The target is the Fe-S metabolism protein SufE from the Bacteroidota/Chlorobiota group.

Target sequence: MASFLEKESDLESRFSRLPDWELKYKYIMSMGEKVGLLPPEEIVPDKLVQGCQSQVWLVAEPQHDKQGNVASIHYRTDSDSAITKGLAALVAGYYSGESPEDIVKQEPTFLSKLGLDTHLSPTRSNGLLAMVRQIKQLAVVAMS

Starting nanobody (VHH), numbered sequentially along the chain: EVQLVESGGGLVQAGGSLRLSCVASGITLGDTGIAWYRQPPGNERDWVATIYRSRVSYADSVKGRFTVSRDNAKNTLYLQMNSLEPEDTATYYCWDVINNIWGQGTLVTVSS

This is the structural model for those sequences.
Amino acid sequence: MASFLEKESDLESRFSRLPDWELKYKYIMSMGEKVGLLPPEEIVPDKLVQGCQSQVWLVAEPQHDKQGNVASIHYRTDSDSAITKGLAALVAGYYSGESPEDIVKQEPTFLSKLGLDTHLSPTRSNGLLAMVRQIKQLAVVAMS
Amino acid sequence: EVQLVESGGGLVQAGGSLRLSCVASGITLGDTGIAWYRQPPGNERDWVATIYRSRVSYADSVKGRFTVSRDNAKNTLYLQMNSLEPEDTATYYCWDVINNIWGQGTLVTVSS
Repeated sequence: MASFLEKESDLESRFSRLPDWELKYKYIMSMGEKVGLLPPEEIVPDKLVQGCQSQVWLVAEPQHDKQGNVASIHYRTDSDSAITKGLAALVAGYYSGESPEDIVKQEPTFLSKLGLDTHLSPTRSNGLLAMVRQIKQLAVVAMS
Repeated sequence: EVQLVESGGGLVQAGGSLRLSCVASGITLGDTGIAWYRQPPGNERDWVATIYRSRVSYADSVKGRFTVSRDNAKNTLYLQMNSLEPEDTATYYCWDVINNIWGQGTLVTVSS
């Protein structure tokens, strides 16, 4: 299970090998294609992320230890937009496999390290932050 | 079917030059990012360079010695390798970054 530091280092390395933002965006969209589709029963209003211009669905799957505590959470996403699906996959992948306590604490610092904060429109940046907020809300719920 | 086929590898003396080719079919090279990687004997694959349209990025270890170019009419990518050193010995692969397609590789051996 990779730590946030290892995940950030890997993402920075992969992005640095790509010579421009057009290819970086294509790469992000390919990440979305690789995660596949949510099943139709999960394309429902209570899985929708509020505050995104495109429709984004987010599903949290808590993983339990032998004592019945939530040890980690796996997130799955889908979207009606290829770029938004890629961005959602990137954010969900970053937070997946971590403990609920660590998820709640971790600011999405990788966004600025990859330069996404300056290369996304304000609407897309706000949508990413809305996804992060919901990821953290679901982690809080999983701890209860 | 998308395929990438490398060629041009061989034996060369240190200080020499080689030009590798990567011929694509099933895709247009100008529409995707293509990277050169190399795998030294007994080691993991190392990134060499990535080209997208007119822009290229290079690993520090090859800057100034290796040059990537593309011939769109032949749908072919080239890696010009100059001032070769024994540590450049490896199997060289081209890789479609977006479609995740690898070629079969071409062996370059640099003798001292």

All structures and outcomes here are computed, so every statement about binding is a prediction and not a measurement.

## Step 1: position 98 in CDR3

With tyrosine in place of the nanobody's Ile98, the modelled interaction becomes far weaker than that of the starting design, the first incumbent. Ile98 rests against Leu23, Lys26 and Tyr27 on a target helix, whereas the variant has no reliable predicted placement. A long aromatic side chain with a polar tip probably fits poorly where a compact hydrocarbon sat. The swap is discarded.

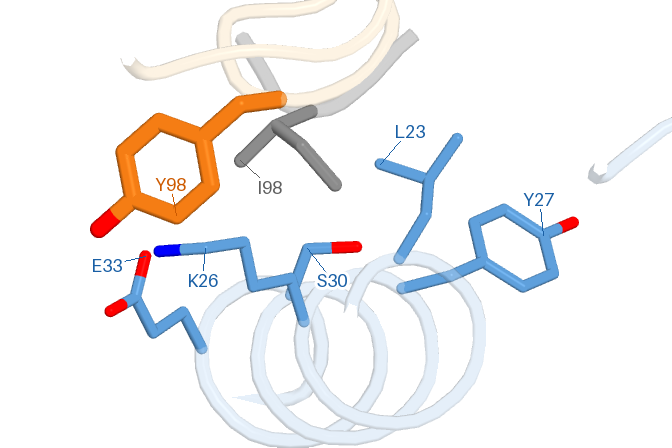
Tyrosine in place of Ile98, overlaid on the earlier pose near Leu23, Lys26 and Tyr27, with the old side chain gray, the new one orange and target residues blue. Dashes in these pictures mark polar contacts in a single prediction; some don't hold up in repeat predictions, and the text doesn't count them.

## Step 2: position 97 in CDR3

Isoleucine in place of Val97 scores far below the incumbent. The valine lies against the target's Tyr27, and after the swap the complex can no longer be modelled with confidence. Isoleucine keeps the branched, nonpolar character and adds only one carbon, which suggests that there is little spare room here. Valine stays.

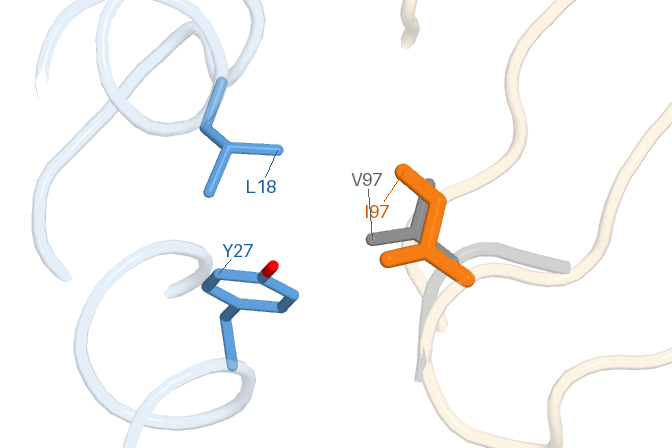
Isoleucine in place of Val97, overlaid on the earlier pose beside the target's Leu18 and Tyr27.

## Step 3: position 55 in CDR2

Putting valine in place of Arg55 greatly weakens the modelled interaction. In the incumbent, the arginine leans on Pro19 and Asp20 in a target loop and forms a salt bridge with Asp20. The variant's binding geometry is uncertain, but valine has no polar group to offer a carboxylate and may be a poor neighbour for it. Arginine is retained.

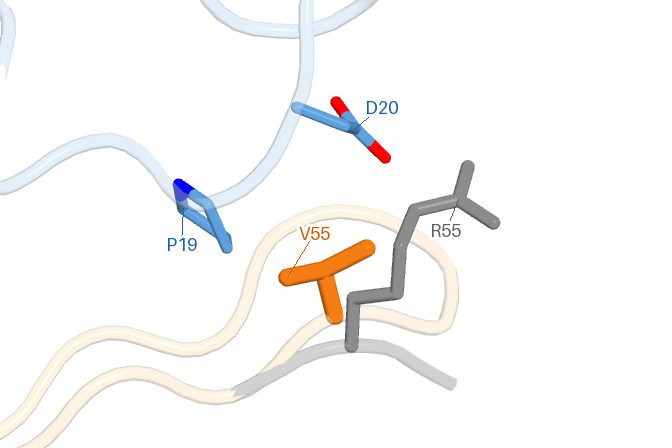
Valine in place of Arg55, overlaid on the earlier pose next to the target's Pro19 and Asp20.

## Step 4: position 100 in CDR3

Aspartate in place of Asn100 makes the modelled interaction stronger. The asparagine has no consistent contact with the target, while the aspartate forms a salt bridge with the target's helical Lys34. Since the two side chains are almost the same size and shape, the new negative charge is the likely source of the gain.

This variant becomes the incumbent. In its model, the nanobody's Val97 also touches the target's Leu18, and Arg55 still lies against Pro19 and Asp20 but without the salt bridge.

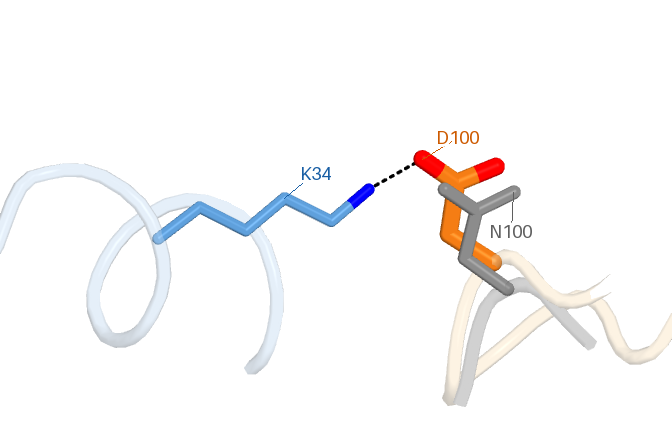
Aspartate in place of Asn100, shown with the target's Lys34.

## Step 5: position 97 in CDR3

The design with phenylalanine in place of Val97 falls far below the incumbent in score. Valine nestles against the target's Leu18 and Tyr27, and no dependable arrangement emerges with the ring in its place. Both enlargements tried here keep the side chain nonpolar, so the limit appears to be size. The swap is dropped.

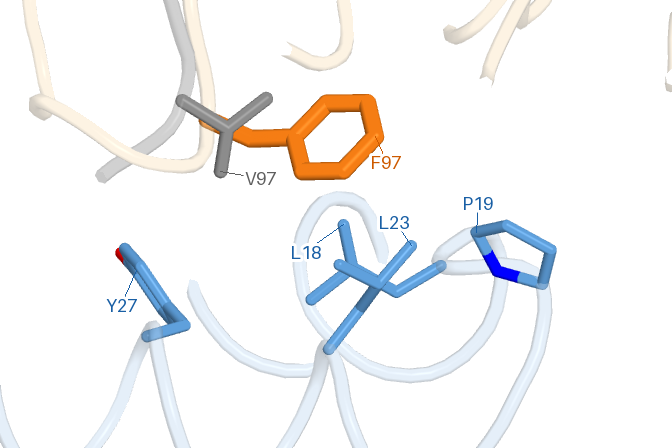
Phenylalanine in place of Val97, among the target's Leu18, Pro19, Leu23 and Tyr27.

## Step 6: position 55 in CDR2

When tyrosine stands in place of Arg55, the modelled interaction is much weaker. The flexible arginine lies along the target's Pro19 and Asp20, while the tyrosine variant cannot be positioned with any certainty. Loss of a salt bridge is an unlikely explanation, because the incumbent has none here. The rigid ring, like the branched valine before it, may be awkward against this loop. The incumbent is unchanged.

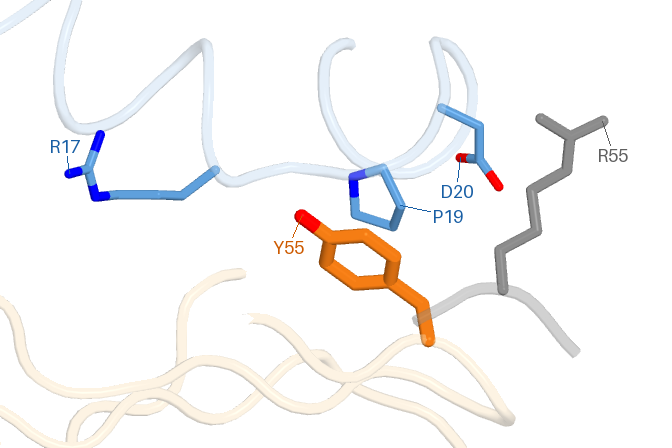
Tyrosine in place of Arg55, beside the target's Arg17, Pro19 and Asp20.

## Step 7: position 52 in CDR2

Arginine in place of Tyr52 scores far below the incumbent. The tyrosine spans the target's Asp20, Glu22, Leu23 and Lys26 and makes a hydrogen bond to Glu22. A positive charge might seem well suited to the two acidic residues, yet the prediction gives no trustworthy complex. Arginine probably cannot reproduce the close fit of the phenol ring, and it could also be repelled by Lys26. Tyrosine is kept.

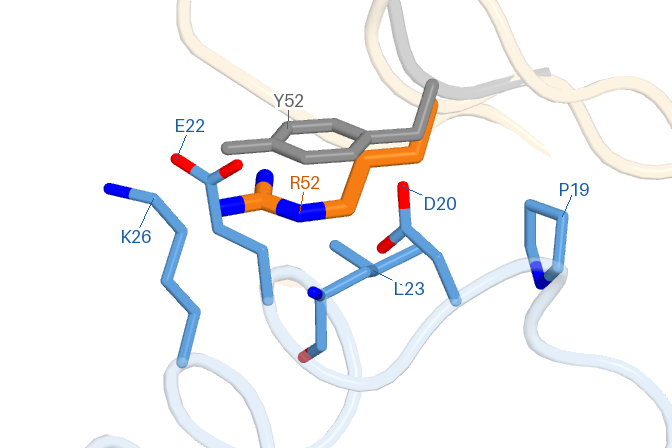
Arginine in place of Tyr52, overlaid on the earlier pose with the target's Asp20, Glu22, Leu23 and Lys26.

## Step 8: position 98 in CDR3

A large drop in modelled interaction strength follows from phenylalanine in place of Ile98. Isoleucine's fit against the target's Leu23, Lys26 and Tyr27 again gives way to an uncertain placement. Phenylalanine lacks the hydroxyl of the tyrosine in step 1, so the shared aromatic bulk is the more plausible obstacle. Isoleucine remains.

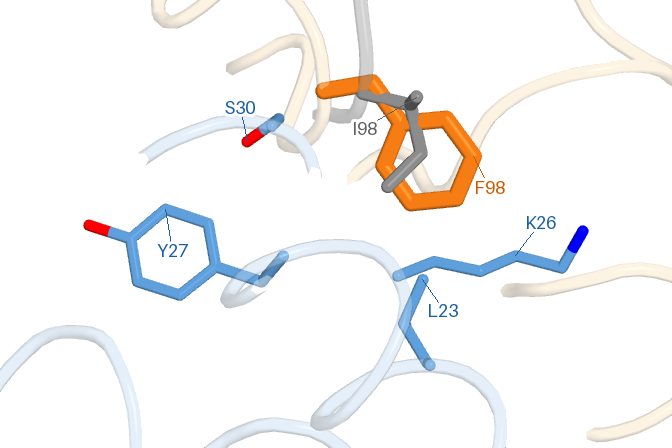
Phenylalanine in place of Ile98, facing the target's Leu23, Lys26, Tyr27 and Ser30.

## Step 9: position 57 in CDR2

Methionine in place of Ser57 leaves the score about level with the incumbent's. Serine makes a hydrogen bond to the backbone of the target's Arg17 and touches Pro19. Methionine gives up that bond and lies against both residues.

Nearby, the nanobody's Tyr52 gains contact with Pro19 and trades its packing on Lys26 for a hydrogen bond, while its Arg53 comes close to the like charge of Lys26. These gains and losses may roughly cancel. The position evidently has room for a longer side chain, but the swap is not adopted.

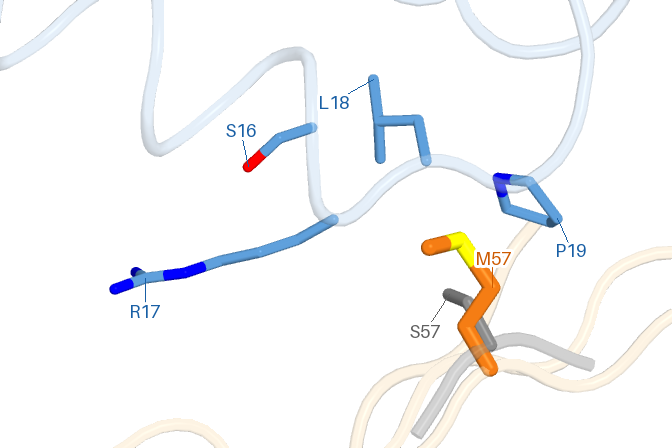
Methionine in place of Ser57, alongside the target's Ser16, Arg17, Leu18 and Pro19.

## Step 10: position 53 in CDR2

With asparagine in place of Arg53, the design scores far below the incumbent. The arginine forms a salt bridge with the target's Glu22, and the variant does not settle into a credible binding arrangement. Asparagine is both shorter and neutral, so it probably lacks the reach as well as the charge to engage the glutamate. Arginine stays.

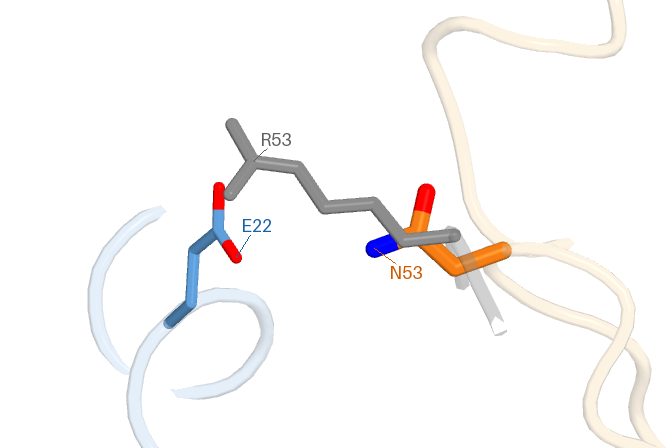
Asparagine in place of Arg53, shown with the target's Glu22.

## Step 11: position 52 in CDR2

The modelled interaction weakens sharply with tryptophan in place of Tyr52. Tyrosine's broad contact from Asp20 to Lys26 on the target, including the hydrogen bond to Glu22, has no reliably modelled counterpart in the variant. Aromatic character alone therefore seems insufficient. Taken with the arginine result, this suggests that the site depends on the size of tyrosine's ring and the position of its hydroxyl. The swap is set aside.

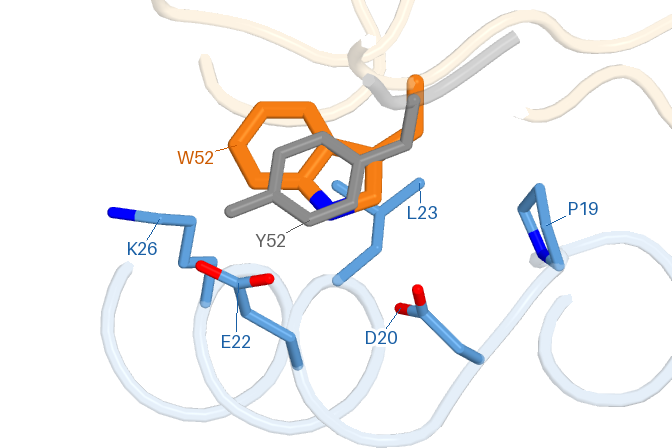
Tryptophan in place of Tyr52, among the target's Pro19, Asp20, Glu22, Leu23 and Lys26.

## Step 12: position 57 in CDR2

Lysine in place of Ser57 scores above the incumbent. The serine's hydrogen bond to the backbone of the target's Arg17 is replaced by one to the backbone of Ser16, and the lysine lies along Ser16, Arg17 and Pro19. Methionine also offered a long side chain without any gain, so the advantage probably comes from combining length with an amino group that can donate a hydrogen bond. This design, carrying both Lys57 and Asp100, becomes the incumbent.

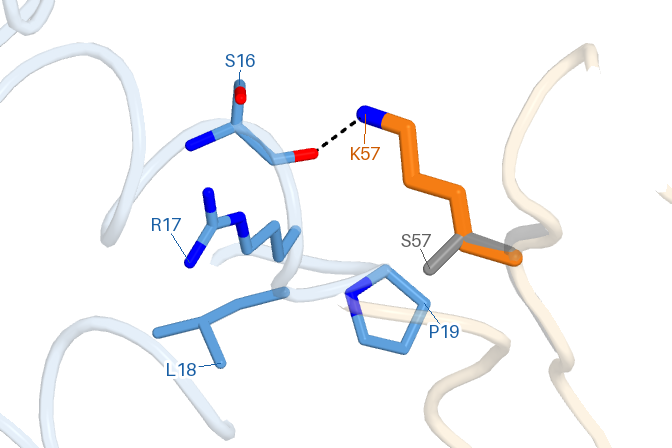
Lysine in place of Ser57, alongside the target's Ser16, Arg17, Leu18 and Pro19.

## Step 13: position 53 in CDR2

The modelled interaction is essentially unchanged by lysine in place of Arg53. Each forms a salt bridge with the target's Glu22. Set against the asparagine result, this implies that a long, positively charged side chain matters more than arginine's particular head group. With nothing gained, the incumbent keeps its arginine.

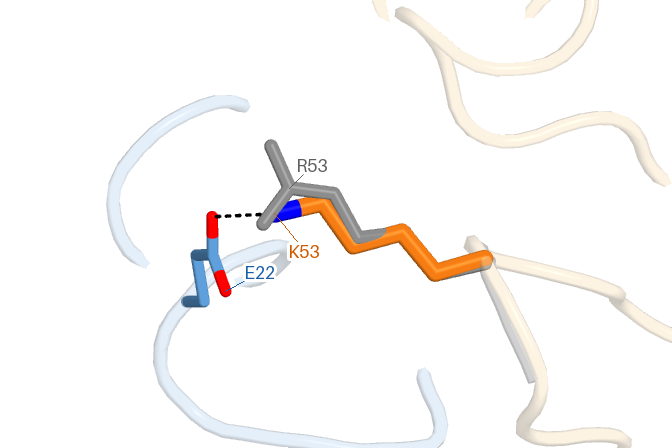
Lysine in place of Arg53, shown with the target's Glu22.

## Step 14: position 55 in CDR2

Serine in place of Arg55 scores about the same as the incumbent. It preserves the contact with the target's Pro19 and makes a hydrogen bond to Asp20 where arginine simply rested against it, although the nanobody's Tyr52 loses its own contact with Asp20.

Positive charge is thus dispensable here, at least in this design. A small polar side chain may adapt to the loop in a way that valine and tyrosine cannot, but those were tried before Lys57 was present, so the comparison is imperfect. The swap is not carried forward.

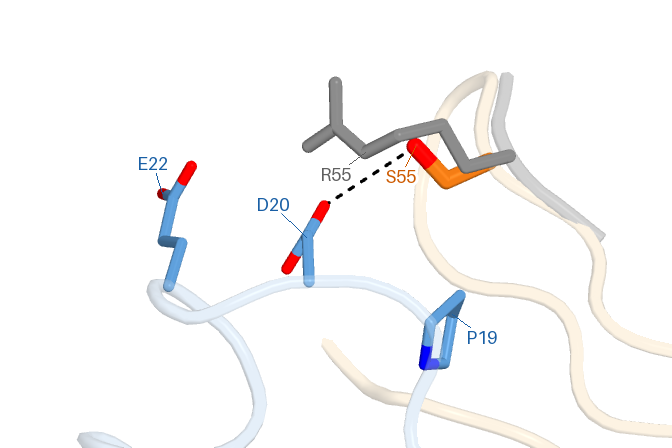
Serine in place of Arg55, near the target's Pro19, Asp20 and Glu22.

## Step 15: position 50 in CDR2

Glutamine in place of Thr50 yields a far weaker modelled interaction. Threonine makes a hydrogen bond to the backbone of the target's Arg17 and sits against Pro19, whereas the variant's position on the target is left in doubt. Glutamine can form hydrogen bonds too, but it is probably too long for such a close approach to the backbone. Threonine is retained.

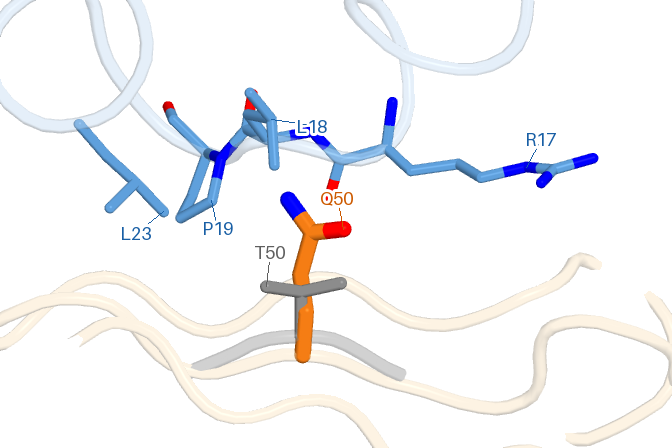
Glutamine in place of Thr50, overlaid on the earlier pose by the target's Arg17, Leu18, Pro19 and Leu23.

## The resulting design

The best design overall is that of step 12, with aspartate in place of Asn100 and lysine in place of Ser57. It scores far above the starting nanobody, and its interface is predicted with confidence.

Final sequence: EVQLVESGGGLVQAGGSLRLSCVASGITLGDTGIAWYRQPPGNERDWVATIYRSRVKYADSVKGRFTVSRDNAKNTLYLQMNSLEPEDTATYYCWDVINDIWGQGTLVTVSS

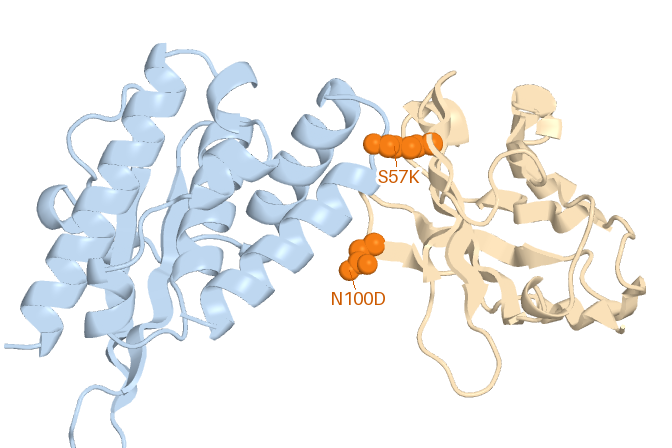
The whole final complex, with the target pale blue, the nanobody pale orange and the changed side chains, Lys57 and Asp100, as orange spheres.

## What this target wants from a binder

The predictions favor keeping a closely fitted core. The nanobody's Val97 and Ile98 supply compact, nonpolar side chains for the target's Leu18, Leu23, Lys26 and Tyr27. Tyr52 provides a ring and a hydrogen bond to the target's Glu22, and Thr50 provides a short polar group for the backbone of Arg17. The framework residues Tyr37 and Trp47 also hold Arg17, through a hydrogen bond and packing respectively, although neither was varied.

Around that core, the models favor well-placed polar and charged groups: aspartate at nanobody position 100 for the target's Lys34, arginine or lysine at 53 for Glu22, and lysine at 57 to reach the backbone of Ser16. Position 55, beside the target's Pro19 and Asp20, accepts arginine or serine.

The predictions argue against enlarging Val97, putting an aromatic ring at 98, replacing Tyr52 with arginine or tryptophan, lengthening Thr50, making position 53 short and neutral, or placing valine or tyrosine at 55. The modelled gains come from leaving the core intact and adding polar contacts around it.